Target: SnoaL-like domain-containing protein from Hyphomicrobiales

Target sequence: MSREDFNKNLVCGLANALNDHDLMRARSYLTDDLHFIGVFGPTLEGADVYLDAMGRLGAQQTILKCLAEHDDVACFYELSLPAKPEIRLFGCGWFTIDSDRINSIRVVFDPTPLGKT

Starting minibinder sequence: SDMENFVAFLRRQFESLMSNPNATLRQLKILYNIVRSELEDAREELRKTGSEELKRLVRELEEMLRELERAYRRKSQ

Modelled complex:
């Protein structure tokens, strides 16, 4: 298995674990000091903080495409929120891998539809 | 509840923008619109149920909306 395939499997594994609400499995993919940067700038420091936030939010991610180069993974996805089930948001996450775990996540999506009635 | 969890998410975005000196007018406007939309929904649910939890959520959303408006006005000067 190539380095890039392994890294893509980590990212897909995290998404699948979060979709399944399996936070213990999700935790196994993350470094302790994970950095998460959301659409409105840096928001979460630490894997446990990230997982508490993501578990509460309950976003469902459908992976459209993953691309990897060295220790970087770009994942394109569609996401939905239980609070707004009629809205689908296209987004991308930039993941970096350290010590065979996800160490940094930066996401981009257009949140504008969340403000429409 | 799904609404409580979404308001918690909005609070995190709000705090991130308020602590960011490089927050843009576009970011402030977008979050303002999202918070306003959620406030409208929370007020409707409050009218239906009278719940103390919903009163708290409404107050939280109202606070964020006021602060976003103030930040927008200051940055647009």
């Amino acid at each position: 298995m190539s380095r890039e395939d392994f890294n893509k499997n980590l990212v897909c594994g995290l998404a699948n674990a979060l979709n399944d609400h399996d936070l213990m499995r999700a935790r196994s993919y993350l470094t302790d000091d994970l950095h998460f940067i959301g659409v409105f700038g840096p928001t979460l420091e630490g894997a446990d903080v990230y997982l508490d936030a993501m578990g509460r939010l309950g976003a469902q991610q459908t992976i459209l495409k993953c691309l990897a180069e060295h220790d970087d993974v770009a994942c394109f996805y569609e996401l939905s929120l239980p609070a707004k089930p009629e809205i689908r948001l296209f987004g991308c996450g930039w993941f970096t891998i350290d010590s065979d775990r996800i160490n940094s996540i930066r996401v981009v999506f257009d949140p504008t539809p969340l403000g429409k009635t | 509840s799904d609404m409580e969890n979404f308001v918690a998410f909005l609070r995190r975005q709000f705090e991130s923008l308020m602590s960011n000196p490089n927050a843009t007018l576009r970011q402030l406007k977008i979050l303002y619109n999202i918070v306003r939309s959620e406030l409208e929904d929370a007020r409707e649910e409050l009218r239906k149920t009278g719940s103390e939890e919903l009163k708290r959520l409404v107050r939280e959303l109202e606070e964020m909306l006021r602060e976003l408006e103030r930040a927008y006005r200051r940055k647009s000067q």

All structures and binding outcomes here are computed predictions, not measurements.

## Design 1

Introducing D2I, N5Y, F9D and L17T into the binder's first helix sharply lowers its predicted affinity. Originally, D2 lies against target P82 and A83, N5 hydrogen-bonds to the backbone of target R56, and F9 and L17 meet target L57 and F40, respectively. The variant cannot be placed reliably, though a charged aspartate plausibly suits a leucine surface poorly. The starting design remains the running best.

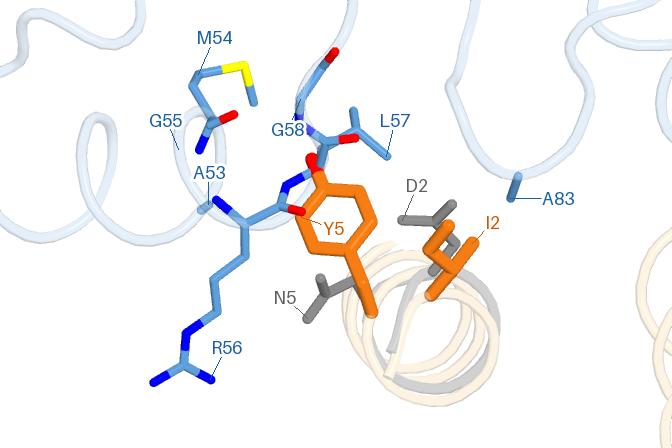
D2I and N5Y overlaid on the earlier pose near target R56, L57 and A83, with old side chains gray, new ones orange and target residues blue. These views use one predicted model apiece and draw its polar contacts as dashes; the text goes by what most predictions agree on, which may be fewer bonds.

## Design 2

Relative to the running best, F6S, S16A, L17I and I34K make a far poorer predicted binder. F6 normally rests against target L81, A83, K84 and L114, and I34 against target P111, L114 and G115. No dependable pose emerges, but shrinking one hydrophobic side chain and charging the other may undermine both helices' contacts.

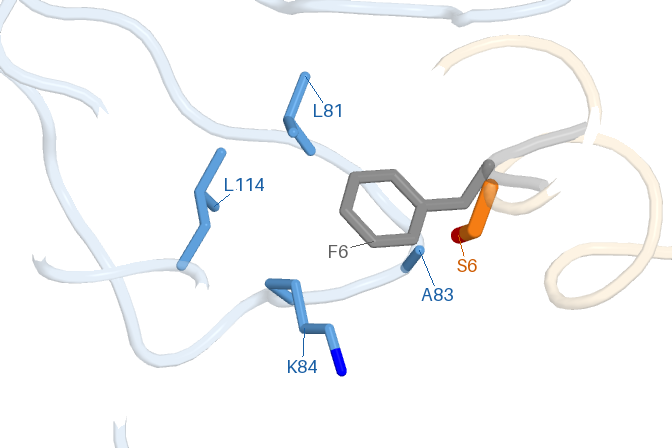
F6S overlaid on the earlier pose, with target L81, A83, K84 and L114.

## Design 3

With N5T and Q27D, the binder is predicted to bind more weakly than the running best. T5 trades the hydrogen bond to target R56 for contact with target L57. In helix 2, D27 still meets target F40, where a carboxylate may suit the aromatic ring poorly. Neither mutation is tested alone.

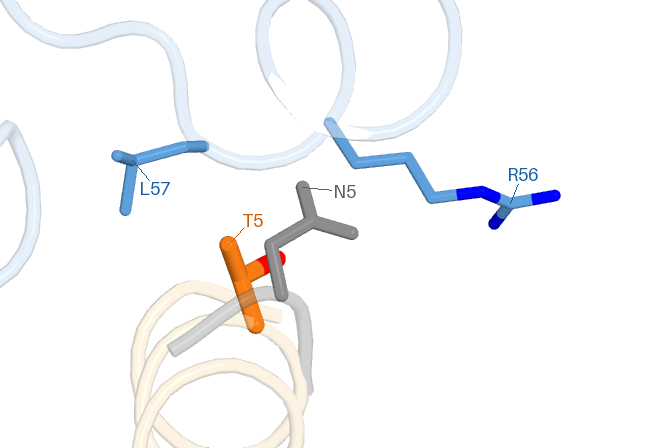
N5T beside target R56 and L57.

## Design 4

As long as D2E and R12Q are both included, the binder is expected to underperform the running best. E2 keeps target P82 but loses A83, while Q12 settles against target A53. Binder N5 loses target R56, F6 exchanges target L81 for L57, and helix 2 gains contacts with target K116 and T117. These mixed changes point to no single cause.

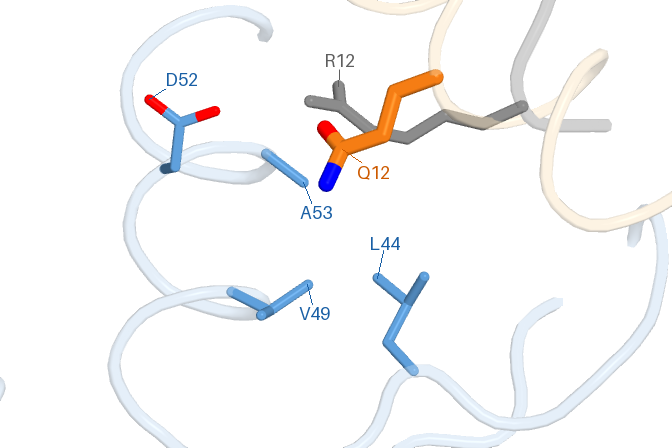
R12Q with target L44, V49, D52 and A53.

## Design 5

What N5Y and S37W produce is much weaker predicted binding. Both put large rings where small polar residues approach the target backbone, N5 at target R56 and S37 at target G115. Crowding is plausible, but the modelled complex is too uncertain to confirm it.

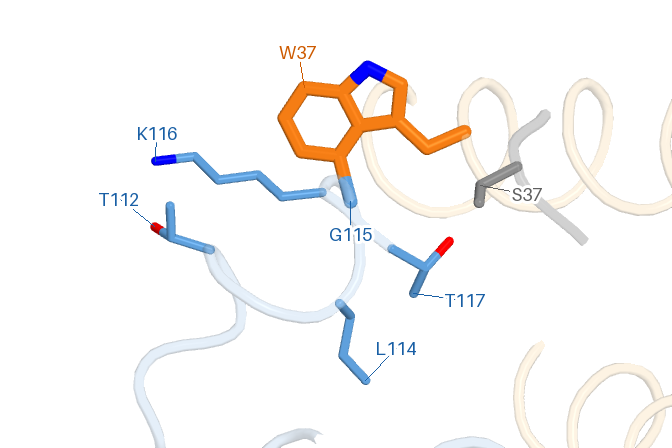
S37W near target L114, G115 and K116.

## Design 6

Introducing N5H, F9Y and Q27R leaves predicted affinity about the same. H5 touches target R56 without the former hydrogen bond, Y9 retains target L57, and R27 keeps target F40 while adding a hydrogen bond to the backbone of target V39. Gain and loss may cancel, and the mutations are not kept.

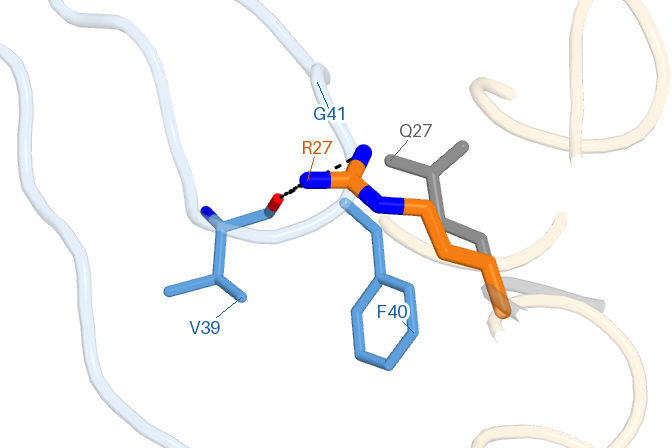
Q27R with target V39, F40 and G41.

## Design 7

Relative to the running best, N5G, Q13N and S16H make a better predicted binder. In helix 1, N13 now reaches target P42 as well as F40. H16 preserves serine's hydrogen bond to the target F40 backbone and also lies against target G41 and P42. G5 only grazes target R56 and L57, so broader coverage around F40 may outweigh the hydrogen bond lost with N5. All three mutations carry forward.

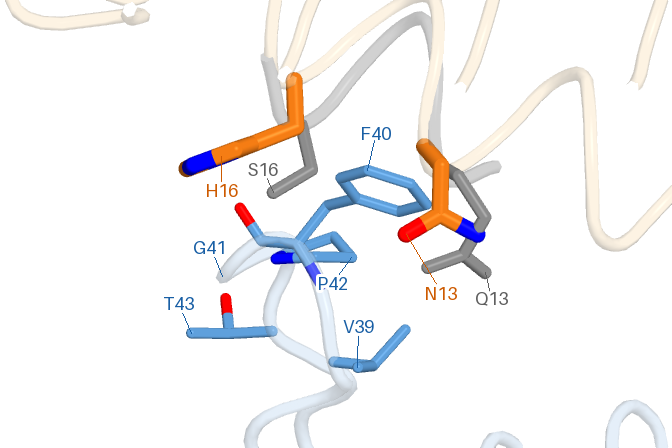
S16H and Q13N beside target F40, G41 and P42.

## Design 8

With D2E, N13F, R26T and D41W, the binder is modelled as binding far more weakly than the running best. D41W removes the carboxylate that pairs with target K84, and N13F adds bulk beside target F40 and P42. Either could hurt, but there is no trustworthy pose to check.

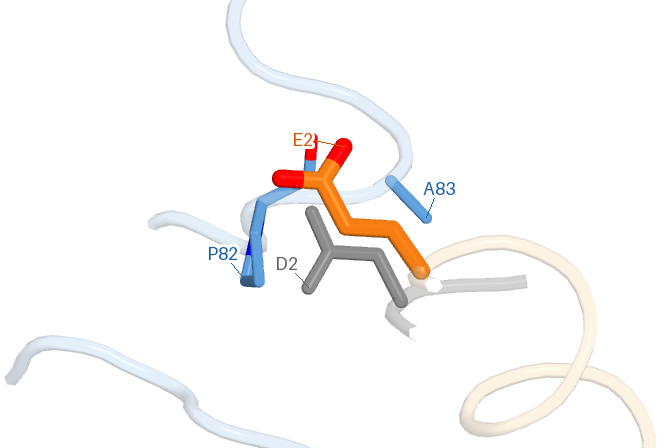
D2E near target P82 and A83.

## Design 9

Carrying D2E, L17I and R26K, the binder is expected to fall short of the running best. E2 loses target A83, and K26 gives up a marginal approach to target D110 and T112. I17 still touches target F40, but binder Q27 no longer does. The differently branched isoleucine might disturb the fit around that ring.

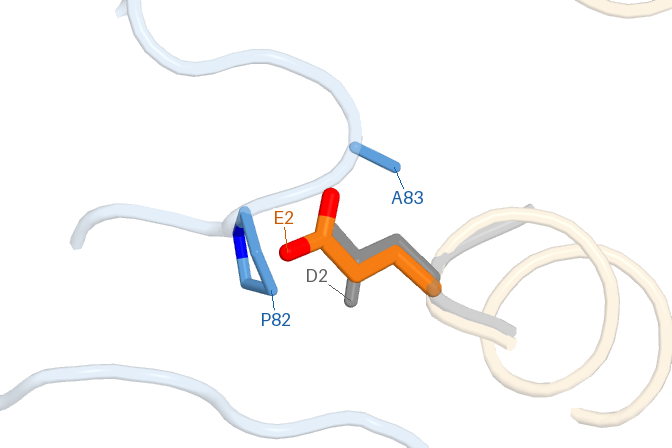
D2E beside target P82 and A83.

## Design 10

R12M, N13W, Q27I and N33Q produce much weaker predicted binding. M12 removes a positive charge near target R56 but loses target A53, and Q33 stays peripheral. W13 and I27 both touch target F40, while binder L31 loses that ring and I30 loses target P111. The added bulk may displace helix 2 from its hydrophobic partners.

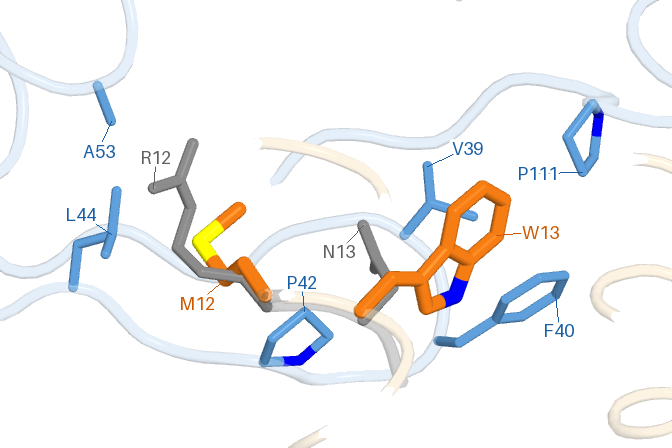
N13W and R12M with target F40, L44, A53 and P111.

## Design 11

Introducing A8K, L17F and R26F greatly lowers predicted affinity. K8 brings a positive charge close to target R56, and F26 finds no lasting partner. F17 touches target F40, but binder Q27 and L31 lose it, and I30 loses target P111. Charge repulsion and crowding around F40 are both plausible causes.

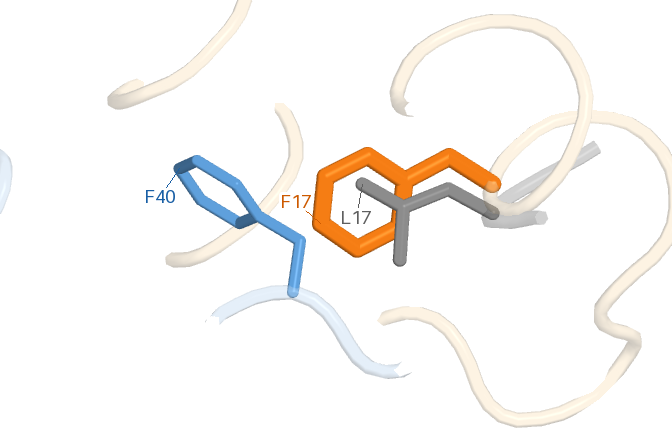
L17F beside target F40.

## Design 12

Relative to the running best, A8Q, Q27V and S37H make a much poorer predicted binder. The replaced residues sit by target R56, F40 and G115, respectively. Without a reliable pose the cause is unclear, though histidine, like tryptophan earlier, may be too large at binder position 37.

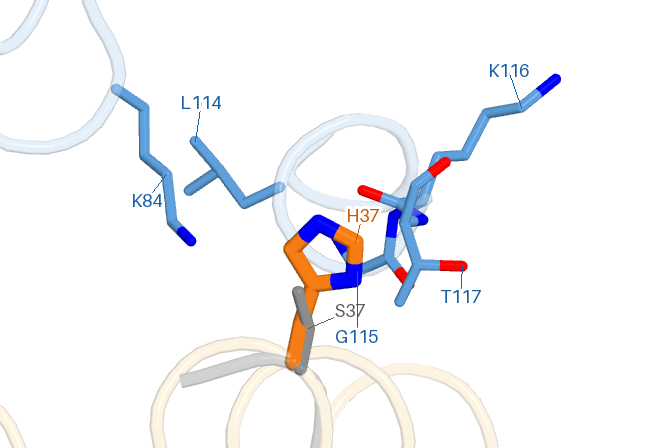
S37H overlaid on the earlier pose, near target K84, G115 and K116.

## Design 13

With E38T and E40K in helix 2, the binder is predicted to bind more strongly than the running best. T38 gives up a salt bridge to target K84, and K40 loses a faint contact with target T117. Binder D2 also loses target A83. The benefit appears indirect: binder S37 now hydrogen-bonds to target K84 and the K116 backbone, and binder E4 forms a salt bridge with target R56. Both mutations carry forward.

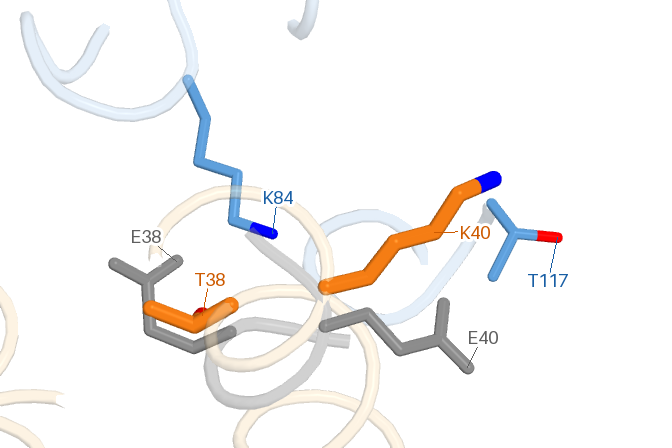
E38T and E40K with target K84 and T117.

## Design 14

As long as A8E, F9W, F14A and R36K are included together, the binder is expected to outbind the running best. E8 forms a salt bridge with target R56, which alanine hardly reaches. The larger ring of W9 keeps target L57 and extends to target F40 and L114. Binder positions 14 and 36 make no stable target contact before or after, so E8 and W9 are the likelier contributors, though neither is isolated. All four mutations carry forward.

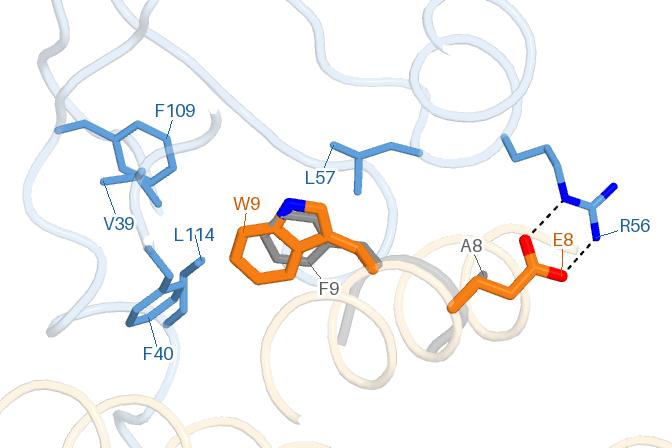
F9W and A8E with target F40, R56, L57 and L114.

## Design 15

What N13W, Q27S, I30V and L31K produce is far weaker predicted binding. The shorter S27 and V30 withdraw from target F40. W13 adds target P42 and K31 hydrogen-bonds to the target F40 backbone, but binder H16 loses its own bond there, and W9 loses target F40 and L114. The new contacts seem a poor exchange for the close fit around F40.

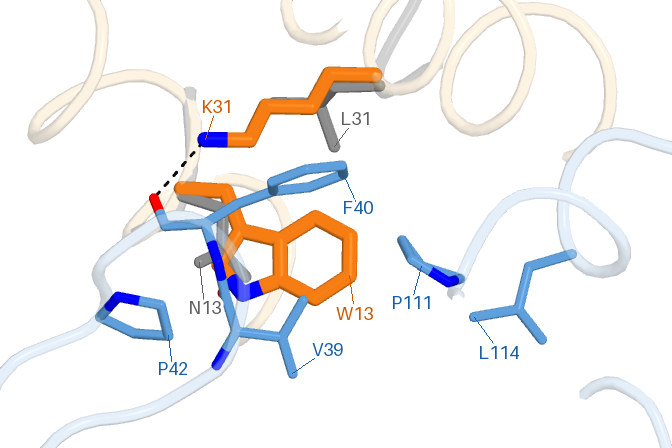
N13W and L31K near target F40, P42 and P111.

## Design 16

Introducing R12V, L17Q and I30M sharply reduces predicted affinity. V12 stays marginal, and M30 retains target F40 and P111. Q17 replaces a hydrophobic contact with target F40 by a hydrogen bond to its backbone. Despite some gains elsewhere, binder H16 loses its bond to that backbone, W9 loses target L114, and E4 loses its salt bridge to target R56. These losses may explain the drop.

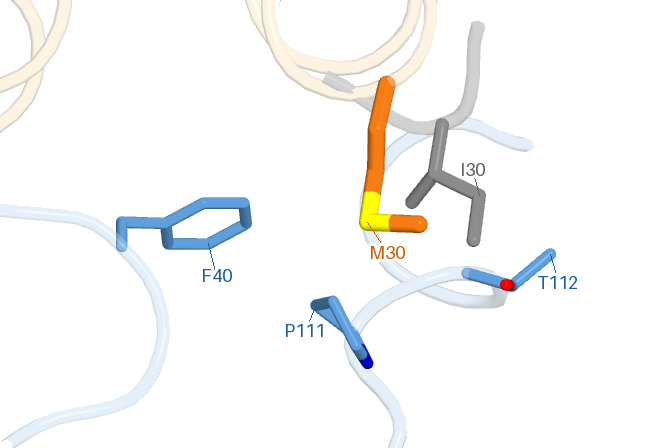
I30M with target F40, P111 and T112.

## Design 17

Relative to the running best, D2I and T38Q make a far poorer predicted binder. I2 touches target A83 as well as P82, while Q38 only brushes target A83 and K84. Binder W9 loses target F40, which may matter, but the local contacts do not explain so large a drop.

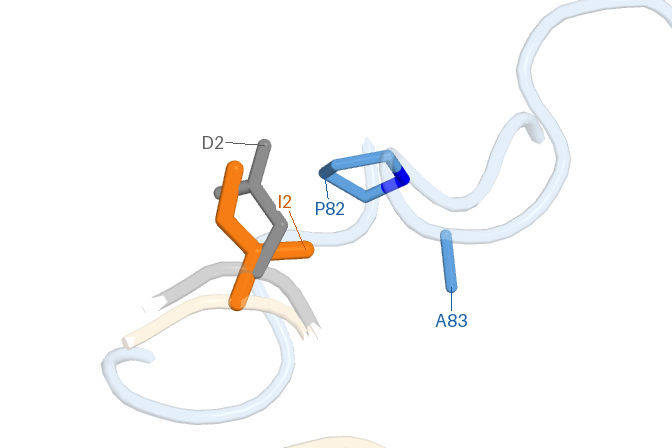
D2I beside target P82 and A83.

## What the target favors

The overall best is design 14, predicted to bind far better than the start, with a confidently modelled interface. It carries N5G, A8E, F9W, Q13N, F14A, S16H, R36K, E38T and E40K.

Final sequence: SDMEGFVEWLRRNAEHLMSNPNATLRQLKILYNIVKSTLKDAREELRKTGSEELKRLVRELEEMLRELERAYRRKSQ

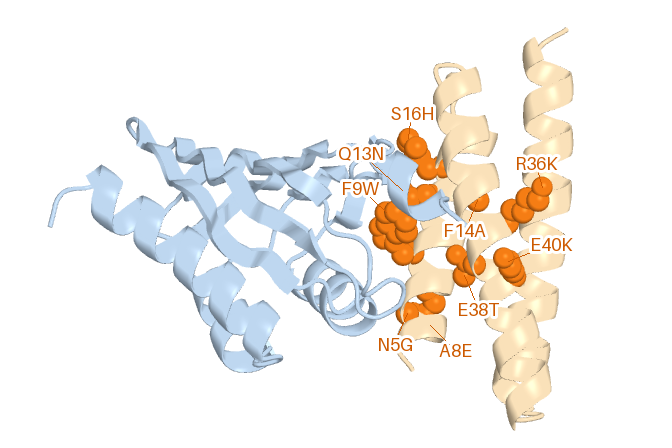
The final complex, with the target pale blue, the binder pale orange and side chains that differ from the start as orange spheres.

The predictions favor a binder that surrounds target F40 from both helices, using hydrophobic W9, L17, I30 and L31 alongside the neutral amides N13 and Q27. Binder H16 hydrogen-bonds to that residue's backbone and covers target G41 and P42. Aromatic and aliphatic side chains extend the interface: W9 spans target L57 and L114, F6 meets target L81, A83 and K84, and I34 meets target P111, L114 and G115.

Around this core, the predictions favor acids facing the target's basic residues, with E4 and E8 at target R56 and D41 at target K84. Binder position 37 suits a small hydrogen-bonding serine. The original N5 hydrogen bond and E38 salt bridge appear dispensable.

The predictions argue against large rings at binder positions 13, 17 and 37, lysine at 8, polar replacements in the hydrophobic core, and replacing D2 with glutamate or isoleucine. Every design changes several residues, so these preferences are inferred from combinations.